The target is a rhodanese-related sulfurtransferase from Lishizhenia.

Target sequence: MGLLQKLFGPKTDFQALKDKGAILLDVRNPGEVKSAGIKAAINIPLQNLSSKEITKLKSKNKPVVCVCASGVRSNMAKSKLKAAGIDAYNGGAWSRMKPYFG

Starting nanobody, numbered sequentially along the chain: QVQLQESGGGLVQPGGSLRLSCAASGRTGIVLAASWFRQAPGKEREFVAVALVINGSTFYADSVQGRFTVSRDDAKNTVYLQMNSLKPEDTAVYYCAIDVLTYSGEYYDYWGQGTQVTVSA

The two are predicted to dock like this:
């Protein structure tokens, strides 16, 4: 089952991830985040999610929940992070994560 | 600059069908995915369906699985949402969105203005 199917299939337990100290990663561009977003999120635009940034995230040893506007950019981010060995999840649209991350 | 315009909304009885269209105009860049979202009064906008351009895969929210079908006609640069077996709970403004890689190398998504779907007896 593909990673996008997990986003649209059985619900990931984001409260459990938050309880484990998961990092919220918002991969939208800064102008999008400035207009609306979750204050606690780290913002790294997807095109700027370099090996250097991924290494920094990996060093935190926390699950990472990726968000964007539609879920597509965040699924791509999740795939990049998982390929690097990070415990990454697609949270979809950033507003879905408000109940968990603020 | 890219503009999206939805159409095909309206009033329909429970059990009925509607087909939404979303036409994209302008220089989109490379289209990666096309999606539908909806927003009911007093609620946050929620995901409905997505079509991935590269492999044609589609994914749906649990609430619409088996009733709705998203598709894309690349030649017309148009995204469709076929909605069958409509329920009052499907009443919402429906928005289309496309996720792109712009010609300047940024990932971005464009959104339409929305089209009202009302399902009532």
């Amino acid at each position: 089952m593909g990673l996008l199917q997990k986003l649209f299939g059985p619900k990931t337990d984001f409260q459990a991830l938050k309880d484990k100290g998961a990092i919220l990663l918002d991969v939208r561009n800064p102008g999008e985040v400035k207009s609306a977003g979750i204050k606690a999120a780290i913002n790294i635009p997807l095109q700027n999610l370099s090996s250097k940034e991924i290494t920094k995230l990996k060093s935190k040893n926390k699950p990472v929940v990726c968000v964007c506007a539609s879920g597509v950019r965040s699924n791509m981010a999740k795939s990049k992070l998982k390929a690097a060995g990070i415990d990454a999840y697609n949270g979809g649209a950033w507003s879905r994560m408000k109940p968990y991350f603020g | 600059q890219v503009q999206l315009q939805e159409s095909g909304g309206g009033l329909v009885q429970p059990g009925g069908s509607l087909r939404l269209s979303c036409a994209a105009s302008g220089r989109t860049g490379i289209v990666l995915a096309a999606s539908w979202f909806r927003q009911a009064p007093g609620k946050e906008r929620e995901f409905v369906a997505v079509a991935l351009v590269i492999n044609g895969s589609t994914f749906y929210a649990d609430s619409v699985q088996g009733r709705f079908t998203v598709s894309r006609d690349d030649a017309k640069n148009t995204v469709y949402l076929q909605m069958n077996s409509l329920k009052p709970e499907d009443t919402a403004v429906y928005y289309c969105a496309i996720d792109v890689l712009t010609y300047s190398g940024e990932y971005y998504d464009y959104w339409g203005q929305g089209t009202q779907v009302t399902v009532s007896a």

Nothing here is measured: every structure and every effect on binding is a computed prediction.

Problem: Is the nanobody variant Ala33 to Leu, in CDR1, predicted to be the better binder?

Solution: No, it is predicted to be worse. Ala33 rests against target Val72, whereas the leucine variant finds no reliable pose. There may be too little room for the larger side chain. The starting nanobody remains the working design.

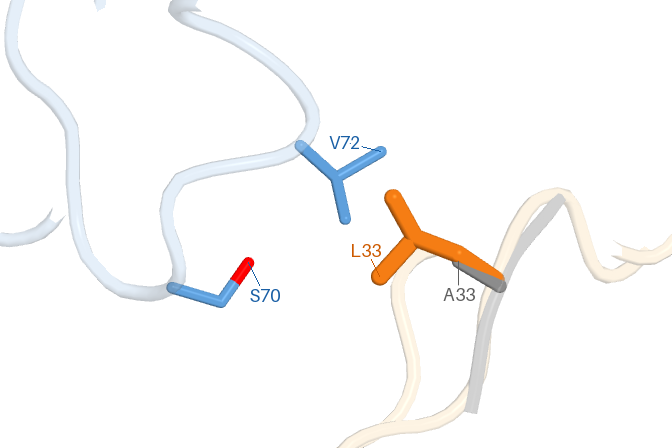
Ala33 to Leu, overlaid on the earlier pose near target Ser70 and Val72, with the old side chain gray, the new one orange and target residues blue. Only one of the repeated predictions is pictured each time, with dashes for its possible hydrogen bonds; only those that persist from model to model count as bonds in the text.

Problem: Would Tyr108 to Glu, in CDR3, be preferred over the working design?

Solution: No, the working design is expected to bind better. Tyr108 lies against target Glu32, and the variant cannot be placed with confidence. Setting one negative charge beside another plausibly causes repulsion.

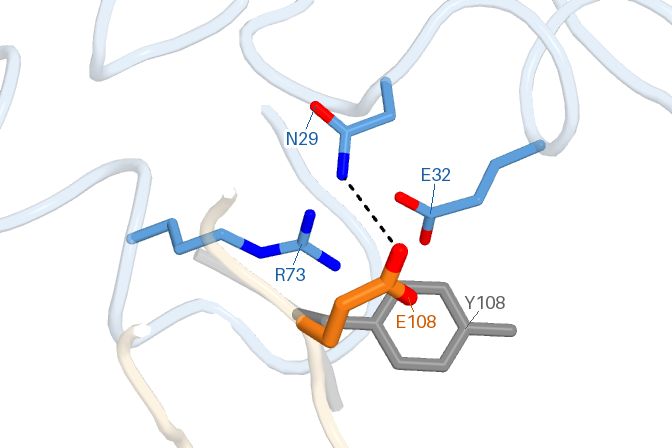
Tyr108 to Glu, with target Asn29, Glu32 and Arg73.

Problem: Is Leu52 to Arg, in CDR2, a gain or a loss for binding?

Solution: A predicted loss. Leu52 makes a hydrophobic contact with target Leu4, and with arginine the pose becomes uncertain. A charged group probably suits that nonpolar neighbor poorly.

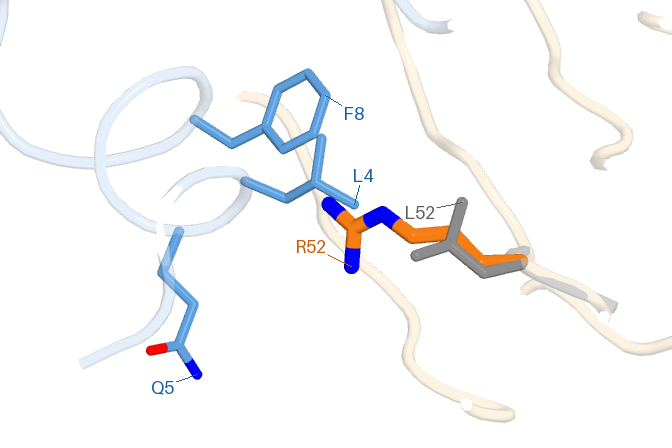
Leu52 to Arg, overlaid on the earlier pose near target Leu4, Gln5 and Phe8.

Problem: Does Tyr107 to Asn, in CDR3, make the nanobody bind better?

Solution: No, it is modelled to bind worse. Tyr107 forms backbone hydrogen bonds with target Asn29, Gln47 and Arg73, and packs against target Leu46, Gln47, Arg73 and Met76. The variant has no dependable pose. Asparagine can still offer backbone bonds, so the missing nonpolar surface is a likelier cause.

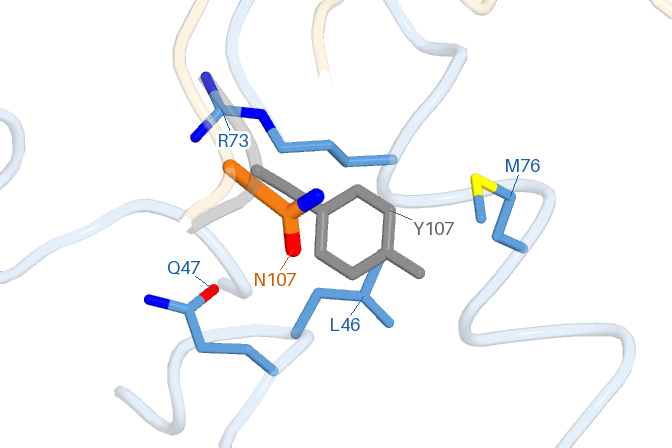
Tyr107 to Asn, overlaid on the earlier pose near target Leu46, Gln47, Arg73 and Met76.

Problem: Determine whether binding rises after Phe59 to Leu, in CDR2.

Solution: Yes, predicted binding rises. Phe59 packs against target Leu4, Gln5 and Phe8, while leucine only grazes target Leu7. Elsewhere, binder Asp109 gains a hydrogen bond to target Ser70. Reduced local contact does not explain the improvement, though the smaller side chain may let the nanobody settle differently. Leu59 joins the working design.

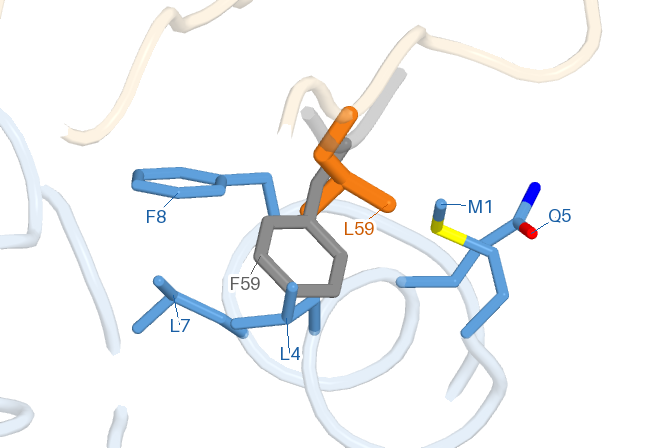
Phe59 to Leu, with target Met1, Leu4, Gln5, Leu7 and Phe8.

Problem: Which way does affinity move with Val50 to Ile, in CDR2?

Solution: Sharply downward, by prediction. Val50 has no consistent target contact in the working design, yet one added carbon leaves the complex without a trustworthy pose. The contacts do not account for this.

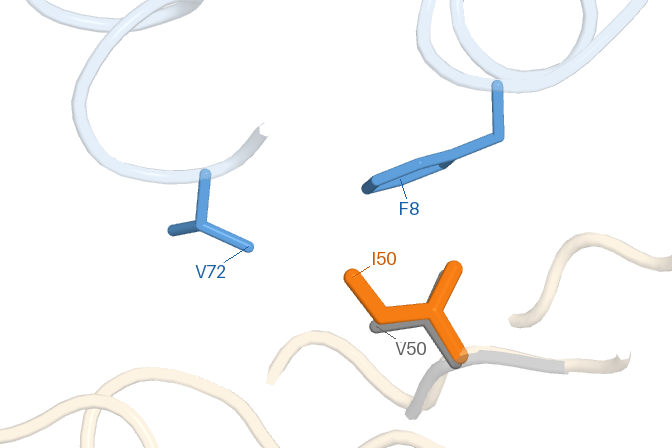
Val50 to Ile, overlaid on the earlier pose near target Phe8 and Val72.

Problem: Is the Asp99 to Ala variant, in CDR3, predicted to be the better binder?

Solution: No, it is predicted to be far worse. Asp99 hydrogen-bonds to target Ser70 and touches target Val72, and the alanine variant has no settled placement. A lone methyl group cannot make that bond and presumably offers too little packing in exchange.

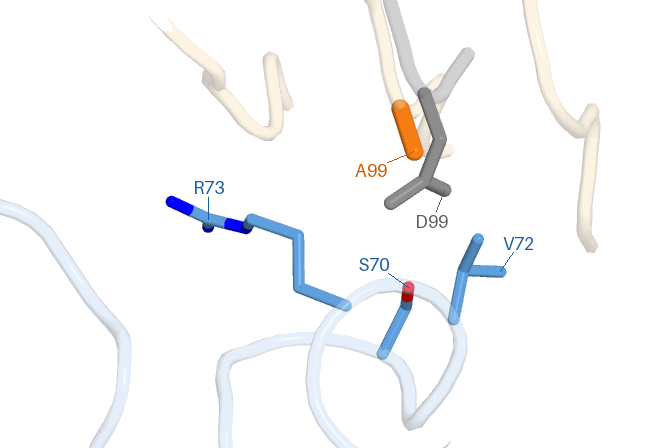
Asp99 to Ala, with target Ser70, Val72 and Arg73.

Problem: Would Glu106 to Ser with Tyr107 to Pro, both in CDR3, be preferred over the working design?

Solution: No, the working design is expected to bind much better. Glu106 leans on target Gln47, while Tyr107 packs broadly and makes backbone hydrogen bonds with target Asn29 and Gln47. No convincing pose survives. Proline lacks an amide hydrogen and restricts the backbone, which could disrupt such bonds, but the two mutations cannot be judged separately.

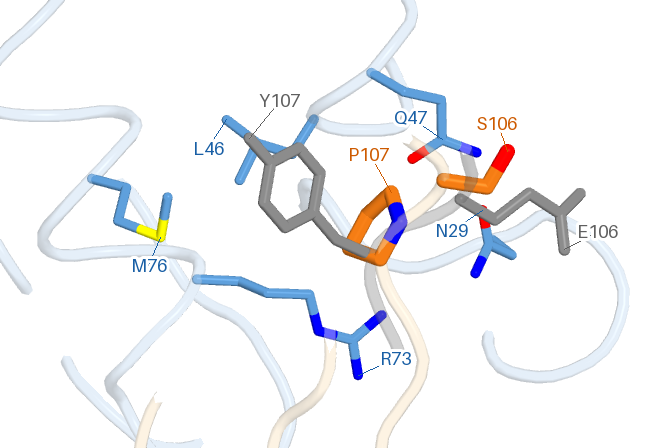
Tyr107 to Pro and Glu106 to Ser, overlaid on the earlier pose near target Asn29, Leu46, Gln47, Arg73 and Met76.

Problem: Is Asp99 to Asn a gain or a loss for binding?

Solution: A large predicted loss. Asparagine is close in shape to the aspartate that meets target Ser70 and Val72, yet the pose is no longer secure. Perhaps the amide gives up the attraction to nearby target Arg73 without supplying hydrophobic contact instead.

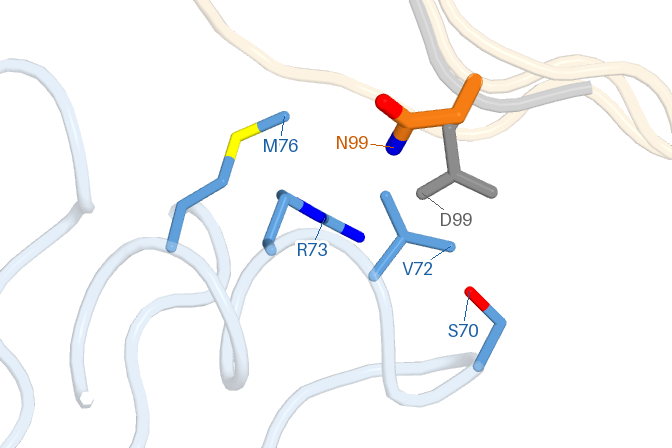
Asp99 to Asn, with target Ser70, Val72, Arg73 and Met76.

Problem: Does Glu106 to Arg with Asp109 to Tyr, both in CDR3, make the nanobody bind better?

Solution: No, it is modelled to bind far worse. Glu106 touches target Gln47. Asp109 sits near the like-charged target Glu32, but hydrogen-bonds to target Ser70 and forms a salt bridge with target Arg73. The variant's placement is unreliable. Removing both acids and adding a positive charge probably suits the Arg73 region badly, though each mutation's share is unknown.

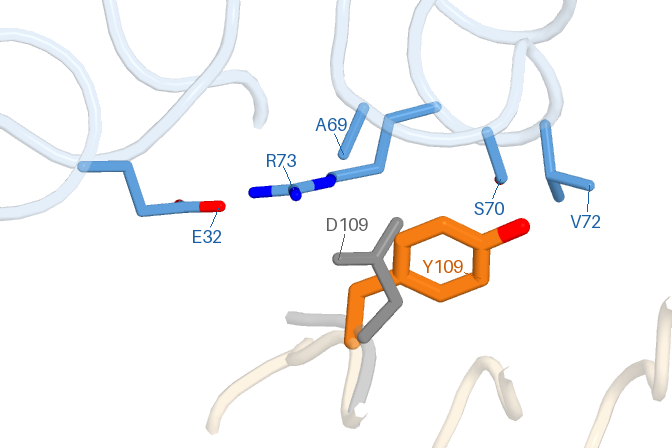
Asp109 to Tyr, overlaid on the earlier pose near target Glu32, Ala69, Ser70, Val72 and Arg73.

Problem: Determine whether binding rises after Tyr107 to Val.

Solution: Yes, predicted binding rises. Valine gives up the tyrosine's packing against target Leu46 and Met76 but still touches target Gln47 and Arg73. It keeps the backbone hydrogen bonds with target Asn29 and Gln47 and adds one with target Arg73. Its compact, branched side chain may favor a backbone shape suited to this bonding.

Other contacts rearrange too. Binder Leu32 reaches target Met76, binder Phe37 meets target Val72, and binder Asp99 forms a salt bridge with target Arg73. Binder Ala33 leaves target Val72, and binder Asp99 and Asp109 lose their hydrogen bonds to target Ser70. Val107 is carried forward.

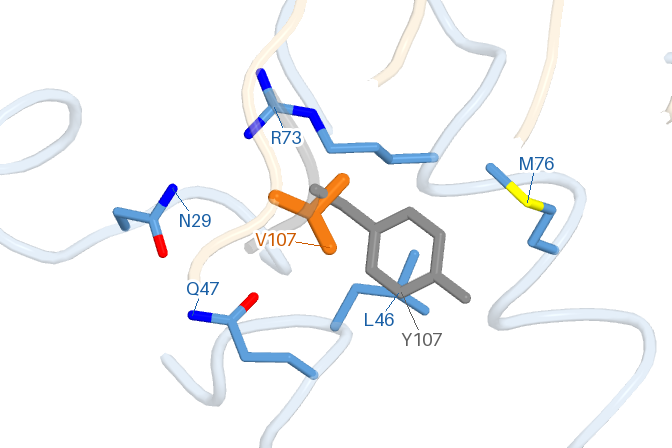
Tyr107 to Val, with target Asn29, Leu46, Gln47, Arg73 and Met76.

Problem: Which way does affinity move with Tyr108 to Ser?

Solution: Steeply downward, in the model. Tyr108 now packs against target Asn29 and Glu32, and the serine variant yields no credible pose. This working design seems to depend on the ring's contacts, which serine is too short to replace.

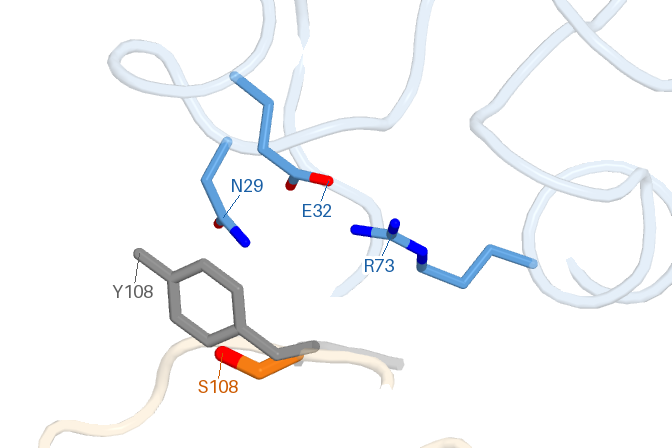
Tyr108 to Ser, overlaid on the earlier pose near target Asn29, Glu32 and Arg73.

Problem: Is the Glu106 to Arg variant predicted to be the better binder?

Solution: No, it is predicted to be much worse. Glu106 only brushes target Asn29 and Gln47, yet arginine leaves the pose in doubt. Such light contacts explain little, so the reversed charge may matter at longer range or within the loop.

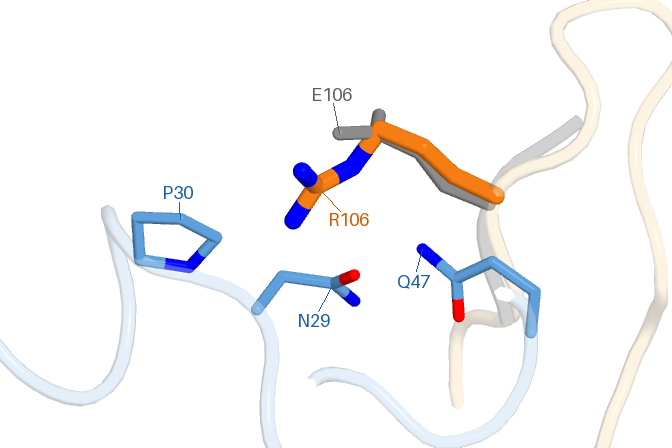
Glu106 to Arg, overlaid on the earlier pose near target Asn29, Pro30 and Gln47.

Problem: Would Glu106 to Lys be preferred over the working design?

Solution: No, the working design is expected to bind far better. Glutamate's faint contact with target Asn29 and Gln47 again gives way to an uncertain placement. Lysine and arginine differ in shape but fare alike, which suggests that positive charge is unwelcome here.

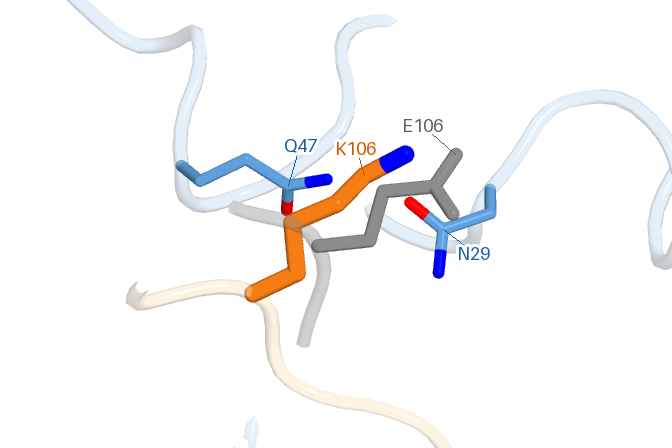
Glu106 to Lys, with target Asn29 and Gln47.

Problem: Is Leu32 to Phe, in CDR1, together with Val107 to Trp a gain or a loss for binding?

Solution: A heavy predicted loss. Leu32 rests on target Met76, and Val107 makes its backbone bonds while packing against target Gln47 and Arg73. With both enlarged, no firm pose emerges. Crowding is plausible, but either ring, or both, could be responsible.

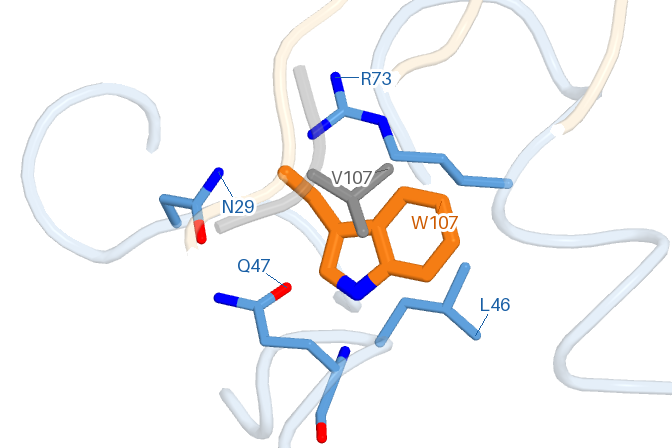
Val107 to Trp, overlaid on the earlier pose near target Asn29, Leu46, Gln47 and Arg73.

Problem: Does Ser35 to Thr, in CDR1, make the nanobody bind better?

Solution: No, it is modelled to bind much worse. Ser35 just skims target Val72, and the threonine variant cannot be positioned reliably. The extra methyl may not fit, though so slight a contact leaves the cause unclear.

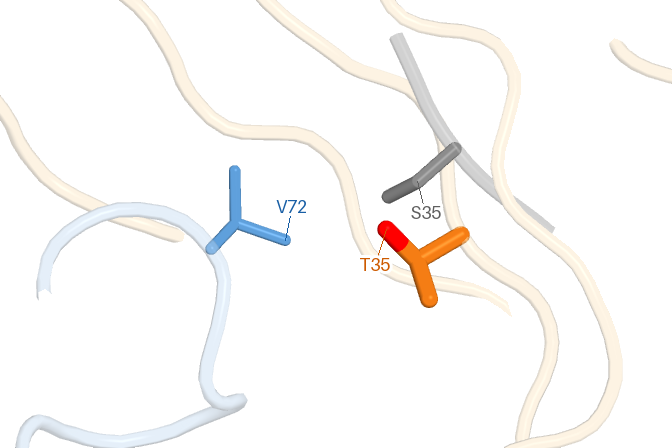
Ser35 to Thr, with target Val72.

Problem: Determine whether binding rises after Asp99 to Val with Asp109 to Glu.

Solution: Yes, predicted binding rises. Both aspartates give up salt bridges with target Arg73. Val99 keeps the contact with target Val72 and extends its packing to target Arg73 and Met76. Glu109 hydrogen-bonds to target Ser70 and escapes the aspartate's close approach to target Glu32. Elsewhere, binder Leu59 touches target Gln5, and binder Val107 loses its backbone bond with target Arg73.

Better hydrophobic packing and less repulsion may outweigh the lost salt bridges. Neither mutation is tested alone, so they share the credit, and both enter the working design.

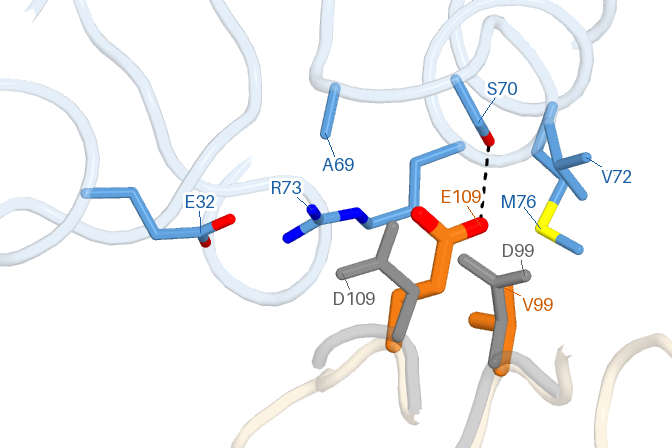
Asp99 to Val and Asp109 to Glu, with target Glu32, Ala69, Ser70, Val72, Arg73 and Met76.

Problem: Which way does affinity move with Val50 to Trp and Leu52 to Met, both in CDR2?

Solution: Far downward, by prediction. Val50 lightly touches target Val72, and Leu52 grazes target Asn75 and Met76. In the variant, Trp50 packs against target Asn75 and Met76, Met52 meets target Met76, and binder Glu109 bonds to the backbone of target Ser70. But the pose shifts: binder Phe37 leaves target Ser70, and binder Phe47 leaves target Leu7 and Phe8. The pair's new contacts seem to come at the expense of more valuable framework packing.

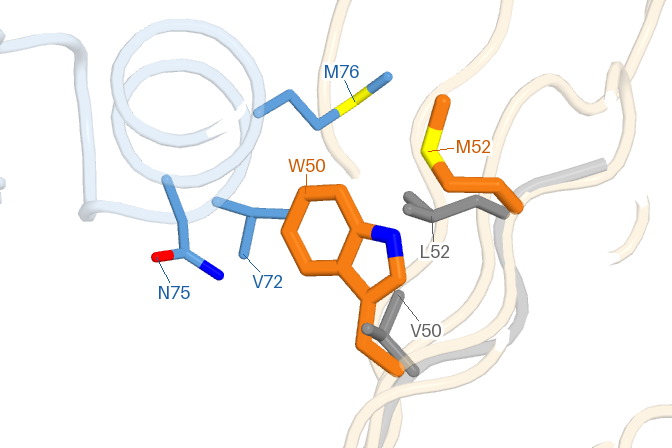
Val50 to Trp and Leu52 to Met, with the old binder overlaid on the new pose near target Val72, Asn75 and Met76.

Problem: Is the Tyr108 to Ser variant of the present working design predicted to be the better binder?

Solution: Yes, it is predicted to be better. Tyr108 by now only grazes target Asn29, and serine lightly touches target Asn29 and Arg73. The pose shifts, with binder Phe47 leaving target Phe8 and binder Leu59 leaving target Gln5 and Leu7. These contacts do not explain the gain. Still, the same mutation was a large predicted loss before Val99 and Glu109 arrived, so that pair appears to make the ring dispensable. Ser108 is kept.

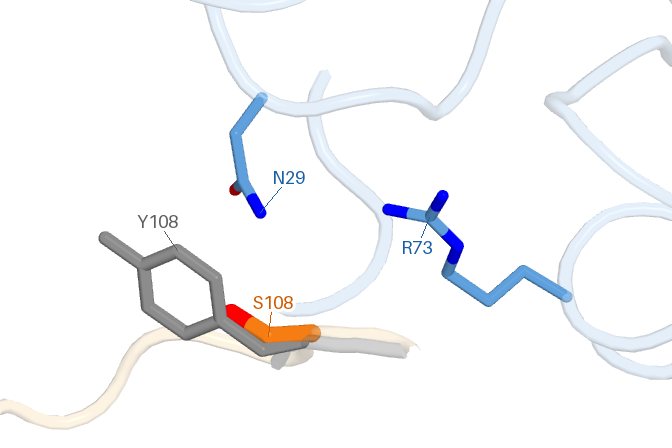
Tyr108 to Ser, with target Asn29 and Arg73.

This variant is the best design overall, combining Phe59 to Leu, Asp99 to Val, Tyr107 to Val, Tyr108 to Ser and Asp109 to Glu. It is predicted to bind far better than the starting nanobody, and its interface is modelled with confidence.

Final sequence: QVQLQESGGGLVQPGGSLRLSCAASGRTGIVLAASWFRQAPGKEREFVAVALVINGSTLYADSVQGRFTVSRDDAKNTVYLQMNSLKPEDTAVYYCAIVVLTYSGEVSEYWGQGTQVTVSA

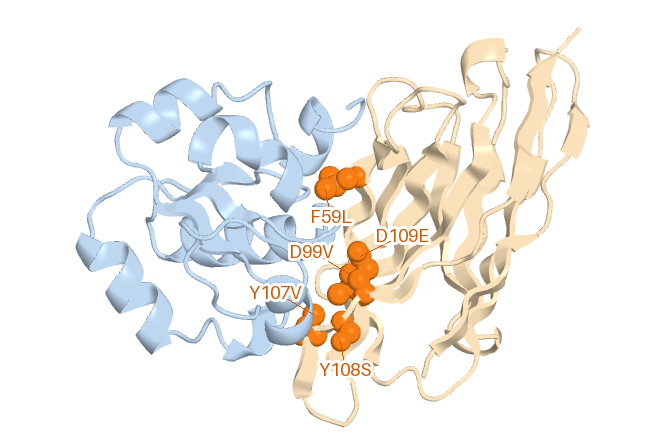
The whole final complex, with the target pale blue, the binder pale orange and the side chains that differ from the start as orange spheres.

What, then, does this target want? The predictions favor an interface centered on CDR3. At binder position 107, compact, nonpolar valine packs against the target's helical Leu46, Gln47 and Arg73 and makes backbone hydrogen bonds with target Asn29, Gln47 and Arg73. Valine at 99, covering target Val72, Arg73 and Met76, is favored together with glutamate at 109, which bonds to Ser70 in a target loop. Binder Glu106 lies against target Asn29, and serine at 108 is favored only once Val99 and Glu109 are present.

The nanobody's framework supplies the rest, mostly through aromatic side chains: Phe37 on target Ser70 and Val72, Trp111 on target Ser70, Phe47 on target Leu3 and Leu7, and the small Ala61 on target Leu3. Leucine is preferred to phenylalanine at 59, despite making less contact.

The predictions disfavor positive charge at binder positions 52 and 106, glutamate at 108, asparagine at 107, alanine or asparagine at 99, and added bulk at 33, 35 and 50. Proline or tryptophan at 107 and tyrosine at 109 are suspect, though seen only in paired mutations. Each preference belongs to the design in which it is tested and may change when neighboring residues do.